# Residue replacements in an antibody Fv against intestinal fatty acid-binding protein

Target, intestinal fatty acid-binding protein: MAFDGTWKVDRNENYEKFMEKMGINVVKRKLGAHDNLKLTITQEGNKFTVKESSNFRNIDVVFELGVDFAYSLADGTELTGTWTMEGNKLVGKFKRVDNGKELIAVREISGNELIQTYTYEGVEAKRIFKKE

Starting Fv, numbered sequentially along each chain: VH: EVQLVESGAEVKKPGSSVKVSCKASGDSFSKYAYSWVRQAPGQGLEWMGGISLEYDYTNYAQKFQGRVTITADESTSTAYMELSSLRSEDTAVYYCARIEVLYDKDGFPHLEMAVWGQGTTVTVSS VL: QSALTQPASVSGSLGQSVTISCTGSSSKKGVTFYKSWYQQHPGKAPNLMIYDTNRASGVSNRFSGSKSGNTASLTISGLQAEDEADYYCSSRQFFITYVFGGGTKLTVL

Predicted structure:
């Protein structure tokens, strides 16, 4: 499947400004800017299994396309929403539990890179991963 | 091989403070993080807080917030935990532990309390 | 109070197997935090045995870790007298912030 593999964060674009807009404090933003996140993604039909590992936590994440999904960001921000496929893009439409505001996450493959784009309150950020 | 050597046993009066030291042998003190964990007699393990020199990060368990201060001295490779306003229920063994990166079989990193000091007994009594 | 629940005690006979469970008090749908296991003999410091499902260096293959949902399990096979100890599960919450379960006393019969 197109997203299958082990991916390691290579670089970020505008990520610290995104975290600031999300209300993440300066200490956690500095930690996040240096995050060496690895993802192992396995897709079976509509089911995704994502192993997330970094200096900040180790978790297993399981979701199905179109099915309600709850997620806690590393800083403790709680999200609810769904992942769907829109063309070749994996699109997550989430709302924050604390204020109801929308966060959009998009994952797409470009060559040997996985590009994760976040949009929140007019701020766009990217985390770009390379396949290992 | 790293070893963590803690300061000796202490007897303290209620209302006073205690500062326990944890000296790390070996290289690269500032590349690791350190935890403090205590154990009252007959009780379980209780995480108190930790420090990462690399990220200039310190955090404390809610229970100890306001009473505990964790610091480190790079020049002596020593971590410290100070607990103030001591009470009899603070009588415990206080452990320091070094947090190390351990890799699983798939090459993923895990931060674990892999090396422990021998423990410091602190007794709080009149 | 710990967010990790362990039985207060378990027992097993020499040569048999015993399993100790550790369950988080709550979890988000589809998100599971990894857990680790420590062994502690009386008067000694804890010793890291298992992180997630991997044995720490030098730990006997009689010890194994497994998980299902929000429950981690430590299994000790071929039970020996020296396995009699307290066992703690732990979970890393954020960066270098940890919690411990209440501990399980293992008695070898």
């Amino acid at each position: 499947m197109a997203f299958d593999g082990t991916w390691k964060v290579d670089r970020n674009e505008n990520y610290e400004k995104f975290m600031e807009k999300m209300g993440i404090n300066v200490v956690k933003r500095k930690l996040g800017a240096h995050d060496n996140l690895k993802l192992t993604i396995t897709q079976e039909g509509n089911k995704f299994t994502v192993k997330e590992s970094s200096n900040f936590r180790n978790i297993d994440v399981v979701f199905e396309l179109g099915v309600d999904f709850a997620y806690s960001l590393a800083d403790g921000t709680e999200l609810t929403g769904t992942w769907t496929m829109e063309g070749n893009k994996l699109v997550g439409k989430f709302k924050r539990v604390d204020n109801g505001k929308e966060l959009i996450a998009v994952r797409e493959i470009s060559g040997n890179e996985l590009i994760q784009t976040y949009t929140y309150e007019g701020v766009e950020a990217k985390r770009i991963f390379k396949k290992e | 091989e790293v070893q963590l050597v803690e300061s000796g046993a202490e007897v303290k009066k209620p209302g006073s403070s205690v500062k326990v030291s944890c000296k790390a042998s070996g290289d690269s003190f500032s590349k690791y993080a350190y935890s403090w964990v205590r154990q009252a007699p007959g009780q379980g393990l209780e995480w108190m807080g930790g420090i990462s020199l690399e990220y200039d990060y310190t955090n404390y368990a809610q229970k100890f917030q306001g009473r505990v201060t964790i610091t480190a001295d790079e020049s002596t490779s020593t971590a410290y935990m100070e607990l103030s306003s001591l009470r009899s229920e603070d009588t415990a063994v206080y452990y320091c532990a070094r947090i190390e990166v351990l890799y699983d079989k798939d090459g993923f990193p895990h931060l674990e309390m892999a090396v422990w000091g021998q423990g410091t007994t602190v007794t709080v009594s009149s | 109070q710990s967010a990790l629940t362990q039985p207060a005690s378990v027992s097993g006979s020499l040569g048999q197997s015993v399993t100790i469970s550790c369950t988080g008090s709550s979890s988000k749908k589809g998100v599971t935090f990894y857990k680790s296991w420590y062994q502690q003999h009386p008067g000694k410091a804890p010793n890291l045995m298992i992180y997630d499902t991997n044995r720490a260096s030098g730990v006997s293959n009689r010890f194994s870790g497994s998980k299902s949902g929000n429950t981690a399990s430590l299994t000790i096979s071929g039970l020996q007298a020296e396995d009699e100890a307290d066992y703690y599960c732990s979970s890393r919450q954020f960066f270098i912030t940890y919690v411990f379960g209440g501990g399980t006393k293992l008695t070898v019969l």

All structures and binding changes described here were computed, not measured.

## VH G to D at position 107, VL F to Y at position 33

Together, these replacements were predicted to strengthen binding over the starting design. In CDR-H3, D107 kept the backbone hydrogen bond that glycine had made to target K38. In CDR-L1, Y33 still lay against target R57 and I59 and added a hydrogen bond to R57. The new hydroxyl was a plausible source of the gain, but the paired change could not establish that. This variant became the reference.

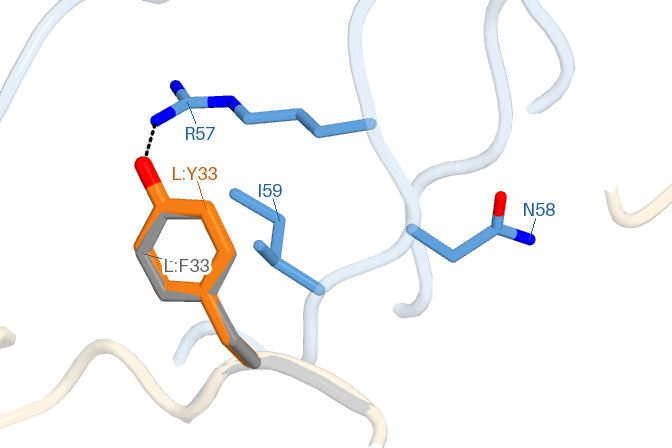
VL F to Y at position 33, with the old side chain in gray, the new one in orange and target R57, N58 and I59 in blue. Only one of the repeated predictions is pictured each time, with dashes for its possible hydrogen bonds; the text counts only contacts that most of the models share.

## VH Y to V at position 57

Predicted binding was sharply reduced by valine at this CDR-H2 position. The tyrosine had rested on target helix residues V27 and L31, whereas the variant could not be placed reliably on the target. Valine may have been too short to cover that hydrophobic patch, although no dependable structure supported this reading. The reference kept VH Y57.

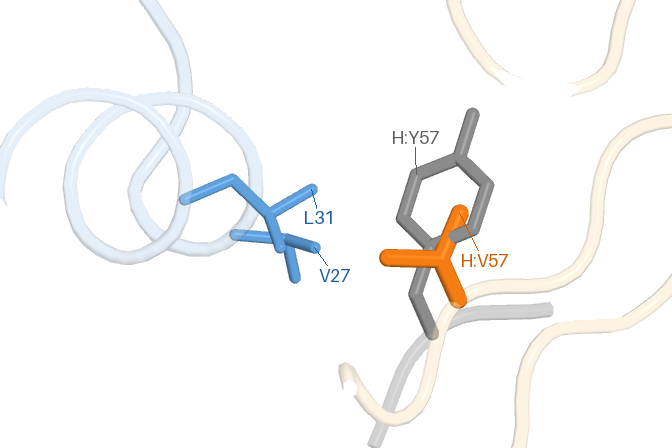
VH Y to V at position 57, with target V27 and L31.

## VL F to I at position 94

The isoleucine variant came out far behind in the prediction. F94 in CDR-L3 had touched target K28, L31, F56 and A74, while isoleucine reached only F56 and A74. The broad ring apparently bridged the target's helix and loops in a way that a smaller, branched side chain could not. VH and VL both stayed as they were.

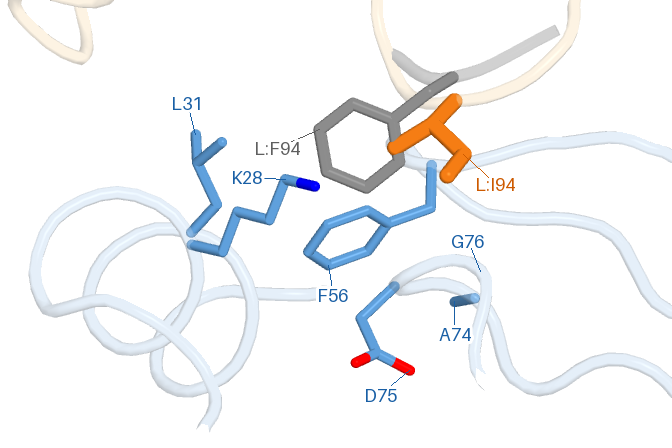
VL F to I at position 94, with target residues including K28, L31, F56 and A74.

## VL Y to H at position 34

Histidine at this CDR-L1 position improved predicted binding. It preserved the main-chain hydrogen bond with target N58, the hydrogen bond to D60 and the packing against N58 and I59. Packing against target D60 disappeared, as did contact between VH L111 and target N55. A smaller polar ring may have suited this polar stretch of strand, but the contacts did not explain the gain. The replacement was carried forward.

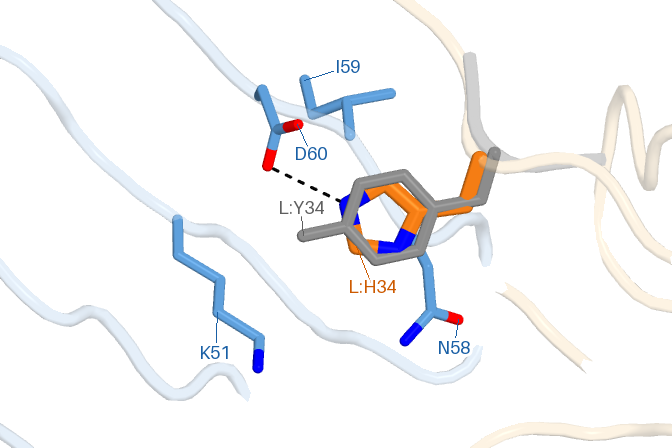
VL Y to H at position 34, with target K51, N58, I59 and D60.

## VH H to W at position 110, VL K to R at position 28

This pair was predicted to weaken binding. VH W110 still touched target N58 but lacked histidine's hydrogen bond to it. VL R28 exchanged lysine's contact with target E78 for packing and a hydrogen bond with S72. Elsewhere, VH D106 lost its salt bridge to target K51, and VH F108 lost contact with target L39 and T40. The bulky tryptophan may have disturbed CDR-H3, though this variant isolated neither replacement. Neither was kept.

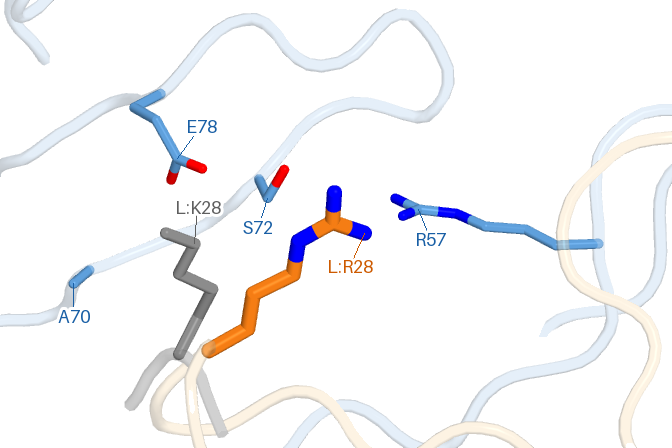
VL K to R at position 28, with target R57, A70, S72 and E78.

## VH D to E at position 104, VH F to D at position 108

With both CDR-H3 replacements, predicted binding was reduced. VH D104 had formed a salt bridge with target K51, but glutamate found no lasting partner. VH D108 gained salt bridges to target K38 and K51 and a hydrogen bond to S53, yet of the ring's packing across K38, L39, T40, K51 and S53, only that with S53 survived. VH P109 also lost its backbone hydrogen bond to target S53. The new charge pairs seemingly did not repay the combined losses, and the reference stood.

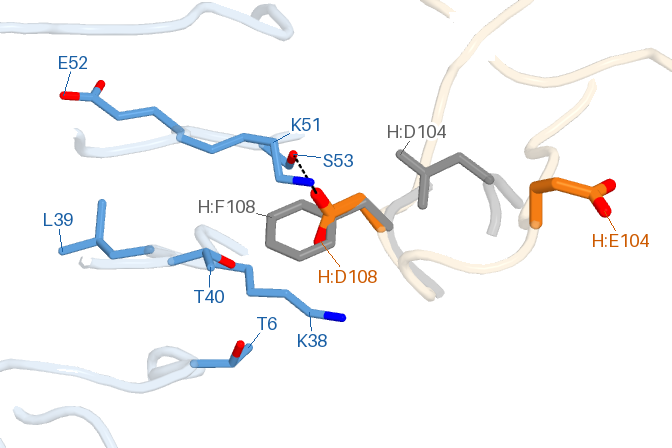
VH D to E at position 104 and F to D at position 108, with target residues including K38, T40, K51 and S53.

## VH F to H at position 108

Histidine came out ahead in the prediction. Its ring stayed against target K38, L39, K51 and S53 and added hydrogen bonds to T40 and S53. A flat side chain with polar nitrogens probably suited these hydroxyl-bearing strands better than a plain phenyl ring. The gain came even though VH P109 lost its backbone bond to target S53 and VH D107 now sat near the similarly charged target E132. This variant became the reference.

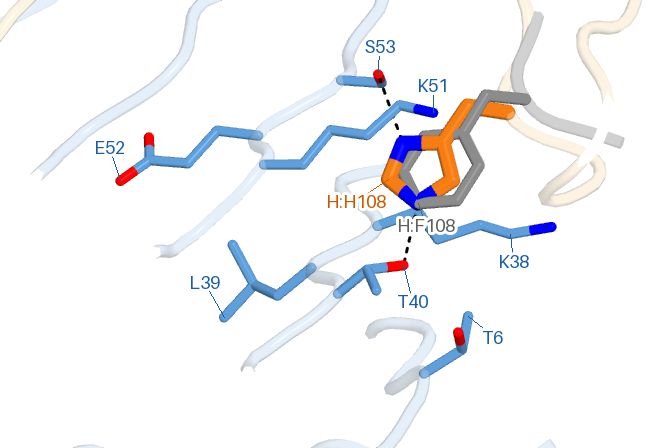
VH F to H at position 108, with target residues including K38, L39, T40, K51 and S53.

## VL H to P at position 34

Proline was predicted to weaken binding greatly. VL H34 had hydrogen-bonded to target D60 and the backbone of N58, whereas proline held no consistent contact. The Fv shifted and made some new contacts, but VL G30 lost its main-chain bond with target V62 and VL K28 left target E78. Proline lacks an amide hydrogen and restricts the backbone, so it likely disrupted the pairing of CDR-L1 with the target strand. Histidine was retained.

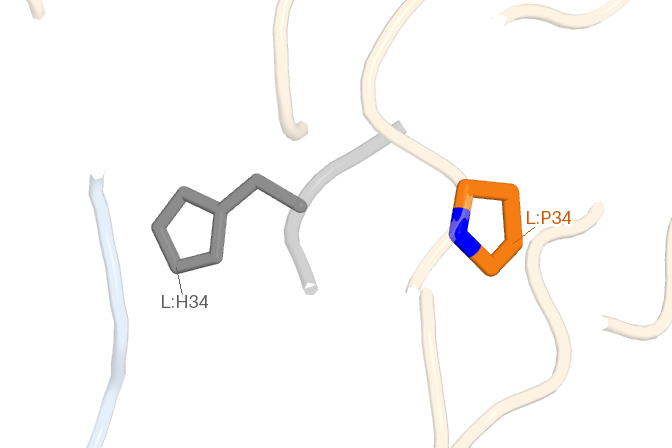
VL H to P at position 34, with the previous binder overlaid on the new pose and no target residue near enough to draw.

## VH D to E at position 107

Predicted binding was essentially unchanged with glutamate. The backbone hydrogen bond to target K38 persisted, while aspartate's salt bridge to K38 and its close approach to target E132 both vanished. Losing an attraction and a repulsion together may have balanced out. The reference kept VH D107.

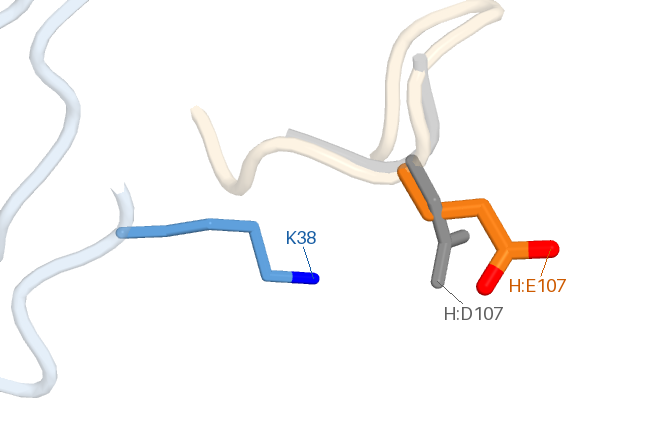
VH D to E at position 107, with target K38.

## VH D to G at position 107

Restoring glycine also left predicted binding about the same. Again, only the backbone bond to target K38 remained, suggesting that the side chain contributed little overall. By inference, VL Y33 was the likelier source of the first variant's gain, although other residues had changed since then. The reversion was not adopted.

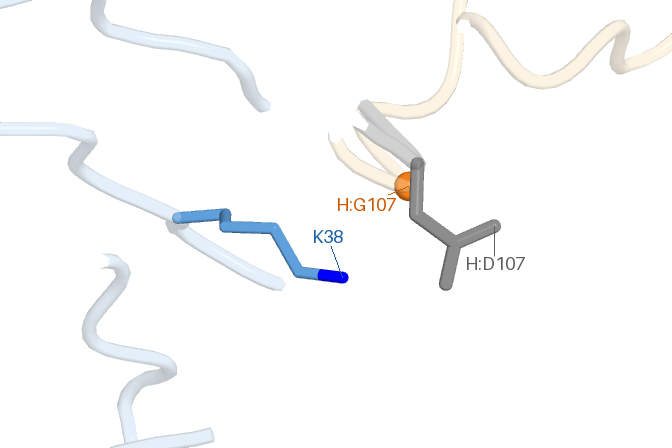
VH D to G at position 107, with target K38.

## VL F to V at position 95

Valine at this CDR-L3 position came out roughly level in the prediction. It kept the main-chain bond with target F56 and leaned on that residue instead of L31 and N55. Neighboring contacts rearranged, with VH Y57 losing target V27, VL F94 losing target L31 and VH Y55 gaining packing against target N55. The backbone bond seemed to matter more than the ring. The reference was retained.

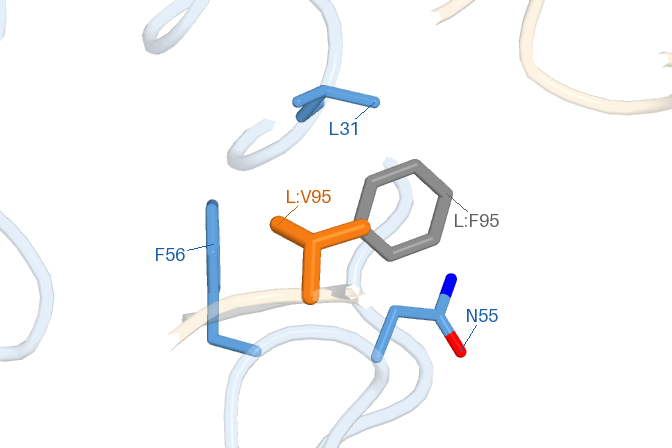
VL F to V at position 95, with target L31, N55 and F56.

## VL K to R at position 28

On its own, arginine made no clear difference to predicted binding. It still touched target S72 but lost lysine's packing and salt bridge with E78, which therefore appeared dispensable. This pointed to VH W110 as the likelier liability in the earlier pair. Lysine stayed in the reference.

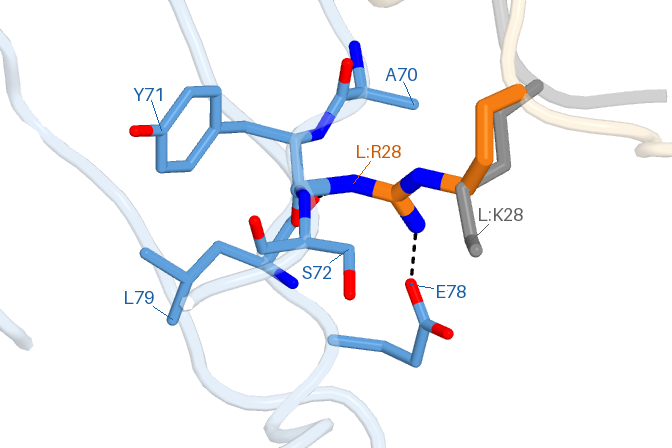
VL K to R at position 28, with target residues including S72 and E78.

## VL V to I at position 31

The isoleucine variant was predicted to bind about as well as the reference. Like valine, it sat against target I59 and Y71, and it also reached S72. Valine may already have covered the useful hydrophobic surface. The replacement was not carried forward.

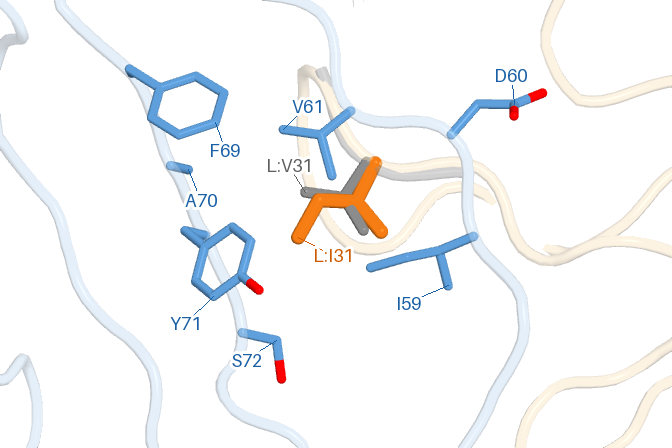
VL V to I at position 31, with target residues including I59, Y71 and S72.

## VH Y to N at position 55

Asparagine left predicted binding about where it was. It still touched target L31 but lacked tyrosine's hydrogen bond to target N55, and VL F94 lost contact with target L31. An aromatic ring appeared optional at this CDR-H2 position. The reference kept tyrosine.

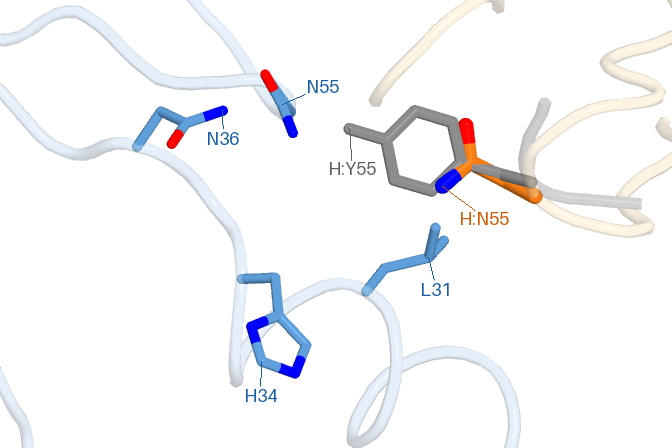
VH Y to N at position 55, with target L31, H34, N36 and N55.

## VH H to F at position 108, VL T to S at position 32

This variant came out behind in the prediction. VH F108 covered much the same surface as histidine but could not hydrogen-bond to target T40 and S53, although VH P109 regained its backbone bond to S53. VL S32 preserved threonine's main-chain bond with target D60. Losing histidine was the likelier cause, given its earlier advantage alone, but a cost from serine could not be excluded. Both replacements were dropped.

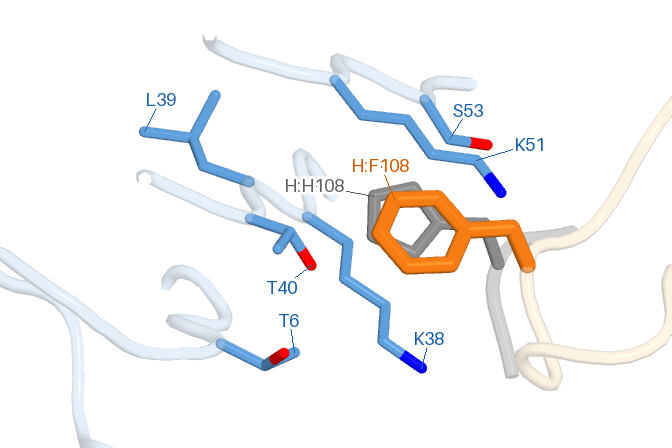
VH H to F at position 108, with target residues including K38, T40, K51 and S53.

## VL F to S at position 95

With serine, predicted binding was effectively unchanged. The ring's contacts with target L31 and N55 disappeared, as did those of VH Y57 with target V27 and VL F94 with target L31. The main-chain bond with target F56 held, as it had with valine, again suggesting a mainly backbone role. Phenylalanine remained in the reference.

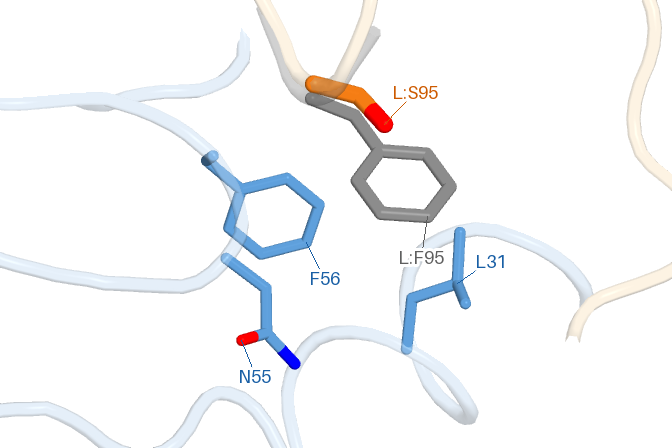
VL F to S at position 95, with target L31, N55 and F56.

## The resulting design and what the predictions favored

The best design carried VH G to D at position 107, VH F to H at position 108, VL F to Y at position 33 and VL Y to H at position 34. It came out far ahead of the starting Fv in the prediction.

Final Fv: VH: EVQLVESGAEVKKPGSSVKVSCKASGDSFSKYAYSWVRQAPGQGLEWMGGISLEYDYTNYAQKFQGRVTITADESTSTAYMELSSLRSEDTAVYYCARIEVLYDKDDHPHLEMAVWGQGTTVTVSS VL: QSALTQPASVSGSLGQSVTISCTGSSSKKGVTYHKSWYQQHPGKAPNLMIYDTNRASGVSNRFSGSKSGNTASLTISGLQAEDEADYYCSSRQFFITYVFGGGTKLTVL

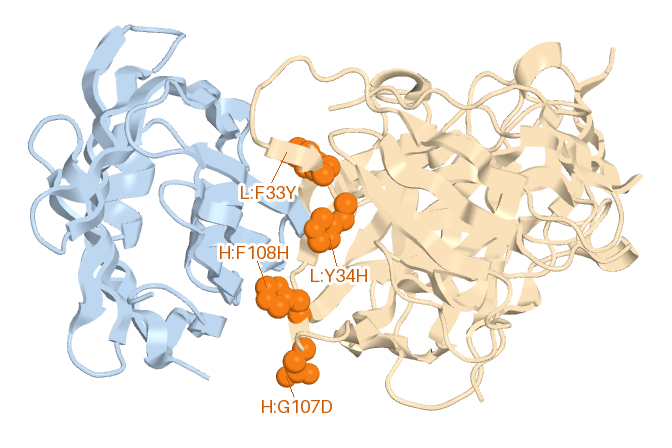
The final complex, with the target in pale blue, the Fv in pale orange and the side chains that differ from the start as orange spheres.

The predictions favored large aromatic side chains at VH 57 and VL 94, facing the target helix around L31. Along the target's strands, they favored rings able to hydrogen-bond: histidine at VH 108 for target T40 and S53, histidine at VL 34 beside target N58 and D60, and probably tyrosine at VL 33 for target R57.

VH 107 and VL 95 appeared to work mainly through their backbones and accepted varied side chains. VH 55, VL 28 and VL 31 each tolerated the alternative tried.

The predictions argued most strongly against smaller branched residues at VH 57 or VL 94, and against proline at VL 34, where CDR-L1 paired with the target's backbone. Tryptophan at VH 110, and glutamate at VH 104 combined with aspartate at VH 108, also looked unfavorable, though that evidence came only from paired replacements.